The target is a DUF3016 domain-containing protein from Pseudoalteromonas. Its binding site combines an exposed strand with a neighbouring stretch of loops and short helices.

Target sequence: MKSLKLLTLVIGLSSVGIAQAGESTVKWQDFDNYRDVRAANQSPASFEKQITINFEKHFAKLAEKLPSGYKLNVEVADLDLAGAIEFSGAKKTRVIQPFHYPQIKLSYTVTNPQGEVVNHASEVLLKDRGYLDKIKRSTSRAFYYEKRLVTNWFNSKVLSNIS

Starting 85-residue minibinder: SSAFDRLIAAAIDDEDDPRQRRQLRSLRRLRRELADDPDSSFKVEEFERGGRTYYNFYHRYRPRDDDDGGEEPIIKITYRLRRRQ

This is the structural model for those sequences.
Amino acid sequence: MKSLKLLTLVIGLSSVGIAQAGESTVKWQDFDNYRDVRAANQSPASFEKQITINFEKHFAKLAEKLPSGYKLNVEVADLDLAGAIEFSGAKKTRVIQPFHYPQIKLSYTVTNPQGEVVNHASEVLLKDRGYLDKIKRSTSRAFYYEKRLVTNWFNSKVLSNIS
Amino acid sequence: SSAFDRLIAAAIDDEDDPRQRRQLRSLRRLRRELADDPDSSFKVEEFERGGRTYYNFYHRYRPRDDDDGGEEPIIKITYRLRRRQ
């Protein structure tokens, strides 16, 4: 008979970088229905793709502030980008002026991990008439003023209303 | 100081509308924050319309980051000269 040494193996999980945070979805309408999503020198299709990528990333970043299993579902009913397209010779440029403030109309739901709706509103009009009263250094990211408008709404109407 | 810096300071002093004064101050503060930023430019131009003198204060920011992409919007704040001395 020989002795048996039983080695207890502790299986440690590898370092887990799982983002266990809230998620988002965004539903877009036909961009032709939006008040102002005009491209300057890009094709309309290219600019519309840029809008969807940038806004979906921004909503997803905001949703990460929600607890794990929460979902923010957004439908964009209207989008009026800050500024307006102006011509200078053959070139078009989006010109940001005080009276061309950004506006976003959206509907949303927030669901908990059980799928229950814990916050919602329909056809909420977001606007920032004073958006140039406080011109700040940004990260120089596209759609800065629109993203700030969404962030302010999220903090005041979404995040503050889930506890 | 540049013509932008001198003219925007004068516009702030002369502007009677509190909202437009805040906007001019905000743009001047941004000018100071971005003074050494190579991706940022500031311009001022003078023009006349209907016998009145105007200034356009411009800021353009052109980041080299291609992750977000985007067009190069220009901030434009128009000031009408009001002082008569």

All structures and binding outcomes here come from computation, not experiment.

The binder's second helix lies along target residues L132 to R137, and its third strand pairs with the target backbone at R94 and I96. Below, mutated positions belong to the binder, and the residues they touch belong to the target. Each design is built on and compared with the baseline, the best design so far.

The first design has R to K at position 19, S to M at position 26 and L to I at position 30. R19 hydrogen-bonds to the backbone of R129, S26 to that of I135, and L30 rests on I135. Predicted binding deteriorates sharply. K19 has no steady partner, M26 moves to L132, and I30 stays on I135. The pose shifts and binder Q23 leaves D133, possibly because methionine crowds the helix against the loop.

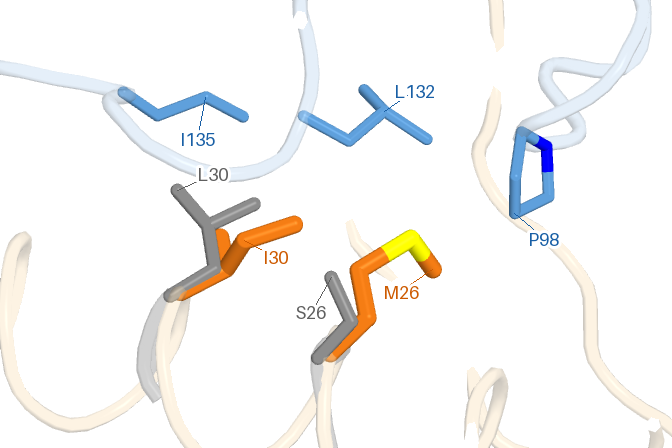
S to M at position 26 and L to I at position 30 near target P98, L132 and I135, with the old binder overlaid on the new pose (old side chains gray, new orange, target blue). Dashes in these pictures mark polar contacts in a single prediction; only those that persist from model to model count as bonds in the text.

Next come R to L at position 22 and I to Y at position 75. R22 forms a salt bridge with D133, while I75 sits against I96 and I135. With these included, the binder is expected to fall far below the baseline. L22 touches D133 without pairing charges, and Y75 reaches additionally to L132 and Y145. The ring may be too bulky here, though the lost bridge could also matter.

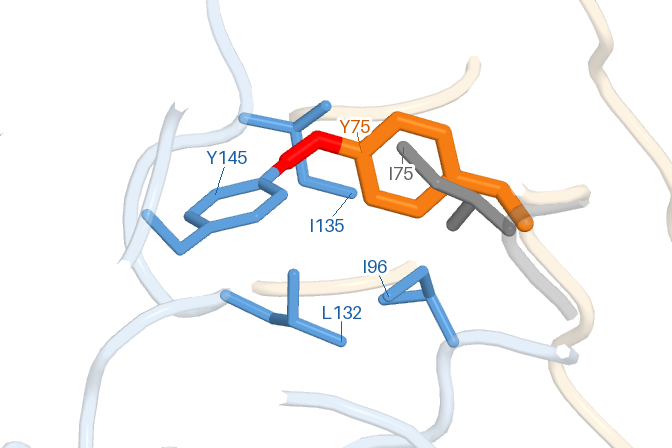
I to Y at position 75, with target I96, L132, I135 and Y145.

L to D at position 34 and I to K at position 75 replace side chains that contact R137 and the I96/I135 pair, respectively. The mutations weaken modelled binding. D34 gains a salt bridge with R137, and K75 hydrogen-bonds to T139 and S140. These gains may not repay placing a charge beside two isoleucines.

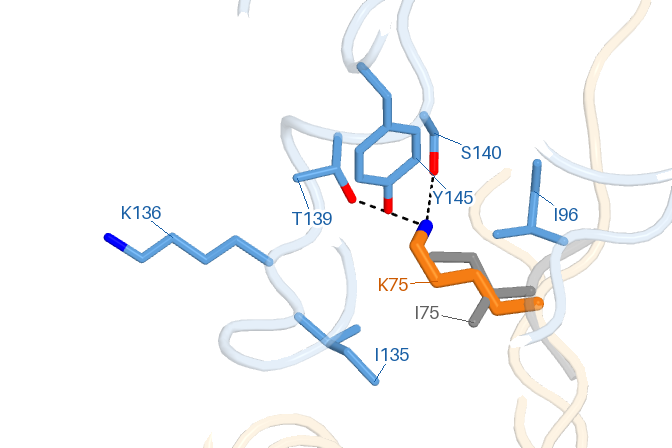
I to K at position 75, with target I96, I135, K136, T139, S140 and Y145.

Another design combines S to F at position 26, L to W at position 30 and I to T at position 74. S26 and L30 both touch I135, and I74 lies against T93. Computed binding drops steeply. T74 keeps the strand pairing but loses T93, F26 meets L132, and W30 spans I135 and K136. The pose shifts again, suggesting that large rings displace the helix.

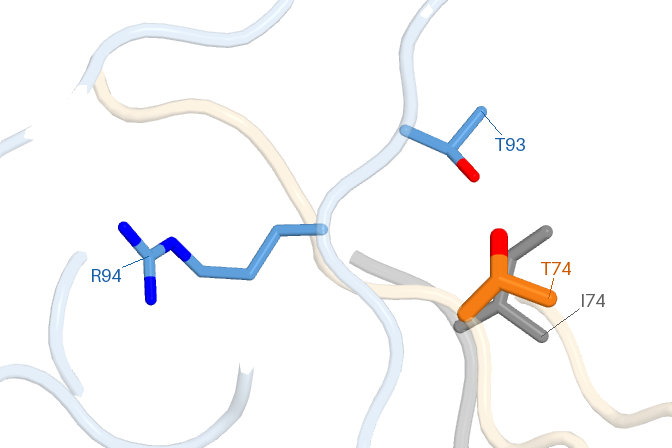
I to T at position 74, with target T93 and R94.

E to W at position 33 comes with Y to Q at position 61. E33 grazes R137, and Y61 lies against S140. This binder is predicted to trail the baseline badly. W33 settles on R137 and Q61 hydrogen-bonds to T139, but binder Q23 loses its hydrogen bond to D133. The new contacts may come at the expense of the helix's seating.

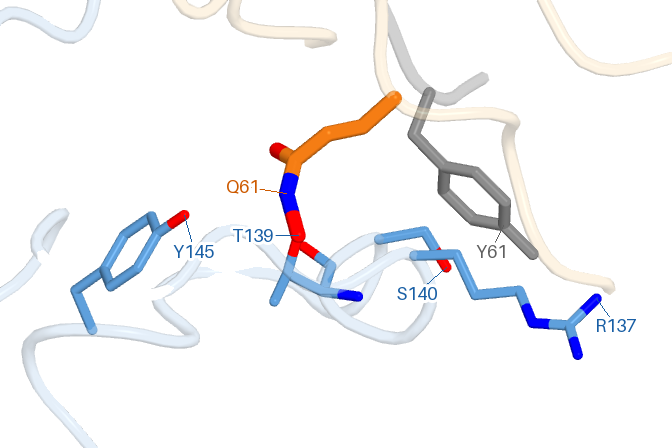
Y to Q at position 61, with target R137, T139, S140 and Y145.

The next mutations are S to Q at position 26, G to D at position 70 and K to L at position 76. S26 touches K134 and I135, and G70 has no steady partner. K76 bridges to E86, lies along V95 and Q97, and pairs with the backbone of I96. Predicted binding is greatly weakened. No reliable pose emerges, so crowding at 26 and the lost charge at 76 are only candidate explanations.

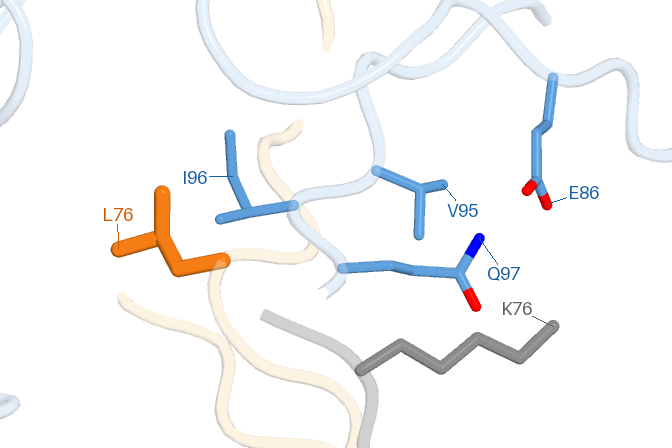
K to L at position 76, overlaid on the earlier pose, with target E86, V95, I96 and Q97.

P to Y at position 63, G to D at position 69 and P to V at position 73 follow. Of the old residues, only P73 has a steady contact, with I96. Modelled binding improves, and all three mutations enter the baseline. Y63 covers S140, R141 and A142, and binder R64 gains a backbone hydrogen bond with S140. V73 keeps I96, while D69 stays free. The newly engaged loop may help, as may valine's preference for strands.

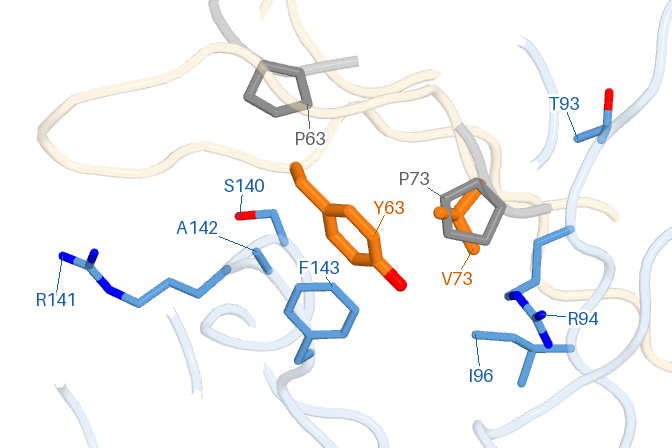
P to Y at position 63 and P to V at position 73, with the old binder overlaid on the new pose, near target T93, R94, I96 and S140 to F143.

V to I at position 73 and I to E at position 75 alter two residues touching I96, the latter also touching I135. The binder is expected to perform far worse than the baseline. I73 retains I96, whereas E75 abandons I135 for a salt bridge with K136 and a hydrogen bond to Y145. The pose shifts, plausibly because a carboxylate suits this hydrophobic patch poorly.

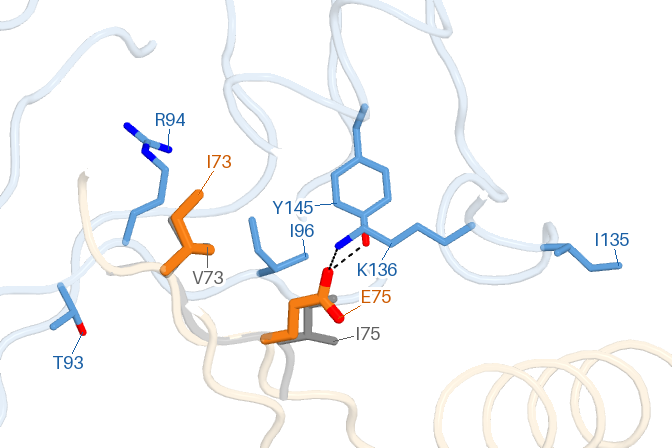
I to E at position 75 and V to I at position 73, with target T93, R94, I96, I135, K136 and Y145.

In the binder's loop, D to Q at position 65 joins D to E at position 67. D65 brushes N54, A142 and K147, and D67 bridges to K57. The pair weakens computed binding. Q65 rests on A142, but E67 has no steady partner and binder R64 loses its bond to S140. Aspartate's shorter reach may suit this loop better.

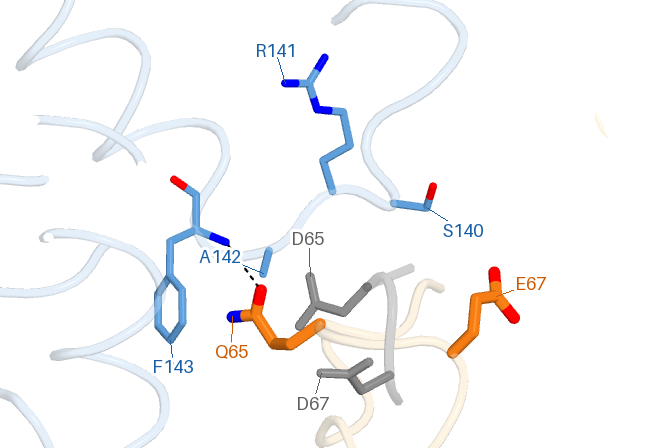
D to Q at position 65 and D to E at position 67, with the old binder overlaid on the new pose, near target S140 to F143.

Another design has R to A at position 62 and E to K at position 71. R62 skims S140, while E71 hydrogen-bonds to the backbones of N41 and Q42. Predicted binding remains comparable, and the baseline stands. A62 has no steady contact and K71 only brushes its former partners. These contacts may be dispensable, or offset by a new bridge from binder D37 to R137.

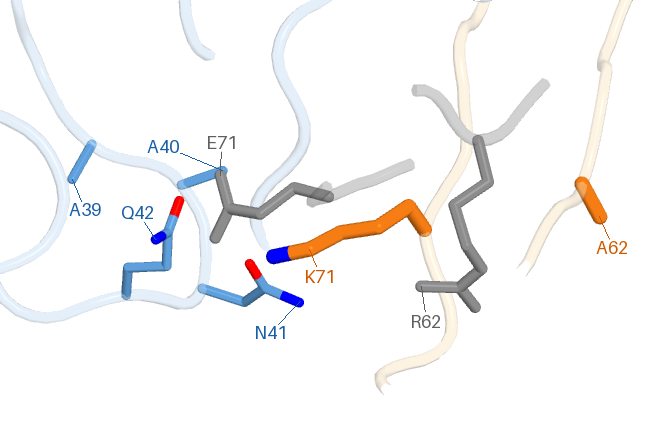
E to K at position 71 and R to A at position 62, with target A39, A40, N41 and Q42.

Next are L to Y at position 27, Y to F at position 63 and D to M at position 67. L27 touches I135, Y63 covers S140 to A142, and D67 pairs with K57. The binder is expected to underperform the baseline. Y27 keeps I135, F63 slides toward F143, and M67 meets Q50 and I53. Losing the K57 bridge is a possible cause, shared with the glutamate variant.

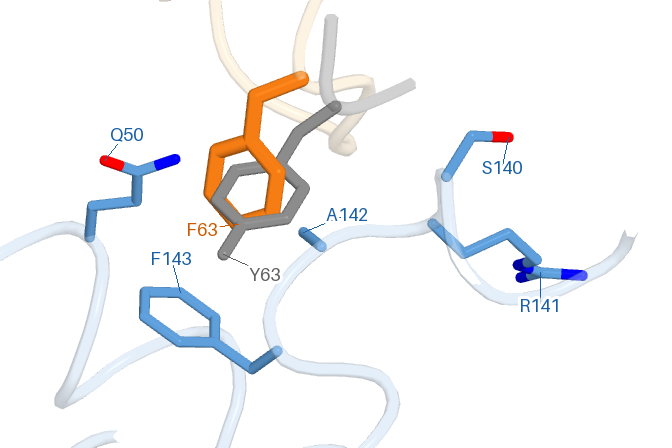
Y to F at position 63, with target Q50 and S140 to F143.

L to A at position 27 and K to H at position 76 replace contacts with I135 and with V95 and Q97, respectively. Together they severely weaken modelled binding. The binder finds no dependable pose. Alanine may leave I135 poorly covered, and histidine lacks lysine's reach.

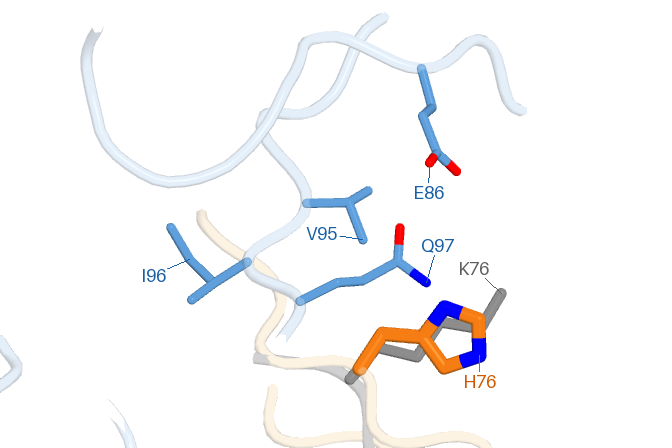
K to H at position 76, with target E86, V95, I96 and Q97.

E to A at position 15 accompanies L to A at position 34. E15 has no steady partner, and L34 by now only grazes R137. Computed binding improves, and both mutations carry forward. A15 stays free, A34 still grazes R137, and binder S26 switches its hydrogen bond from the backbone of D133 back to that of I135. The contacts offer little explanation for the gain.

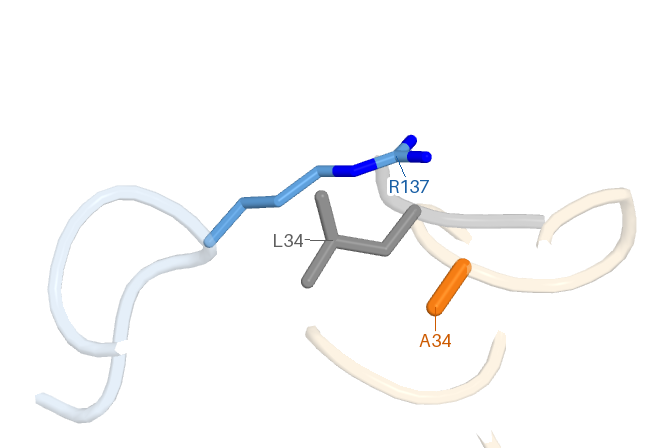
L to A at position 34, with target R137.

L to E at position 30 comes with I to H at position 75. L30 now rests on R137, and I75 on I96 and I135. The binder is predicted to fall well short of the baseline. No trustworthy pose results, perhaps because two hydrophobic contacts become polar at once.

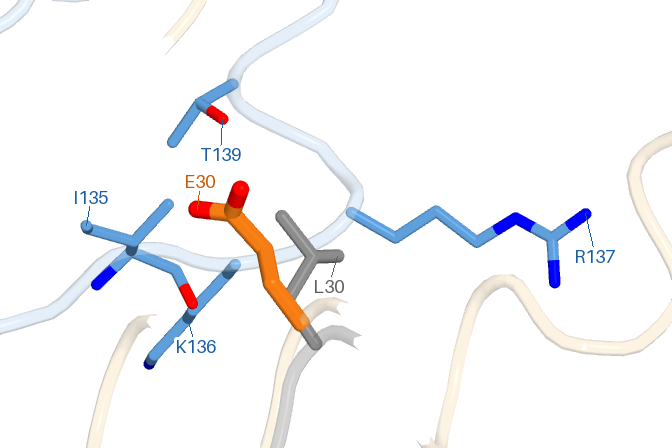
L to E at position 30, overlaid on the earlier pose, with target I135, K136, R137 and T139.

R to H at position 22 and Y to L at position 63 replace a salt bridge to D133 and a ring lying on S140 and A142. The pair strengthens predicted binding and is kept. H22 lies against K134, and L63 preserves both contacts. Binder Q23 now hydrogen-bonds to the backbone of L132, and binder I77 reaches I135. The helix may seat better, and evidently neither the bridge from 22 nor a ring at 63 is essential.

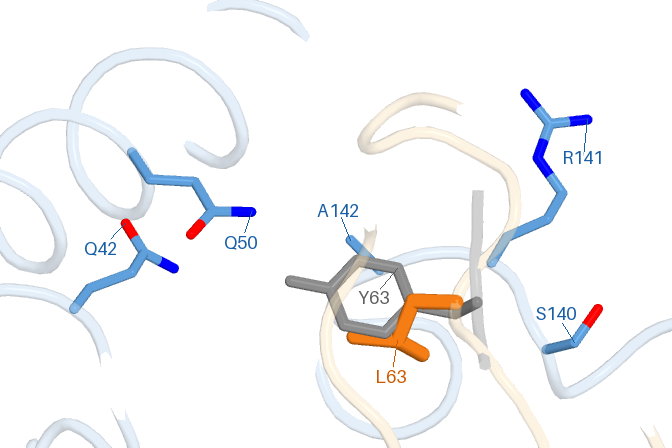
Y to L at position 63, with target Q42, Q50, S140, R141 and A142.

This design is the overall best, with a confidently modelled interface and far better predicted binding than the start. It carries A15, H22, A34, L63, D69 and V73.

Final sequence: SSAFDRLIAAAIDDADDPRQRHQLRSLRRLRREAADDPDSSFKVEEFERGGRTYYNFYHRYRLRDDDDDGEEVIIKITYRLRRRQ

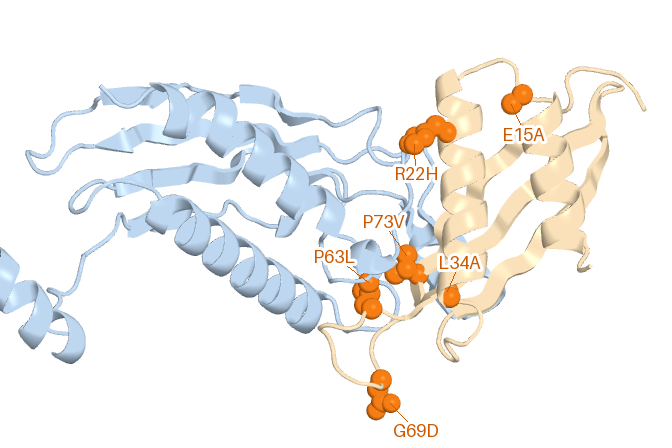
The final complex, with the target pale blue, the binder pale orange and side chains that differ from the start as orange spheres.

The predictions favor a binder that pairs a strand with target R94 and I96 and covers I96 and I135 with aliphatic side chains. On the binder, that means keeping I74, I75 and K76 in the strand, with small S26, hydrogen-bonding Q23 and leucines at 27 and 30 in the helix. Leucine or tyrosine at 63 suits target S140 and A142, and aspartate appears preferable at 67.

They disfavor charged or aromatic residues at 75, larger ones at 26, and replacing K76, even where new contacts appear. Every design changes several positions at once, so these preferences remain inferences.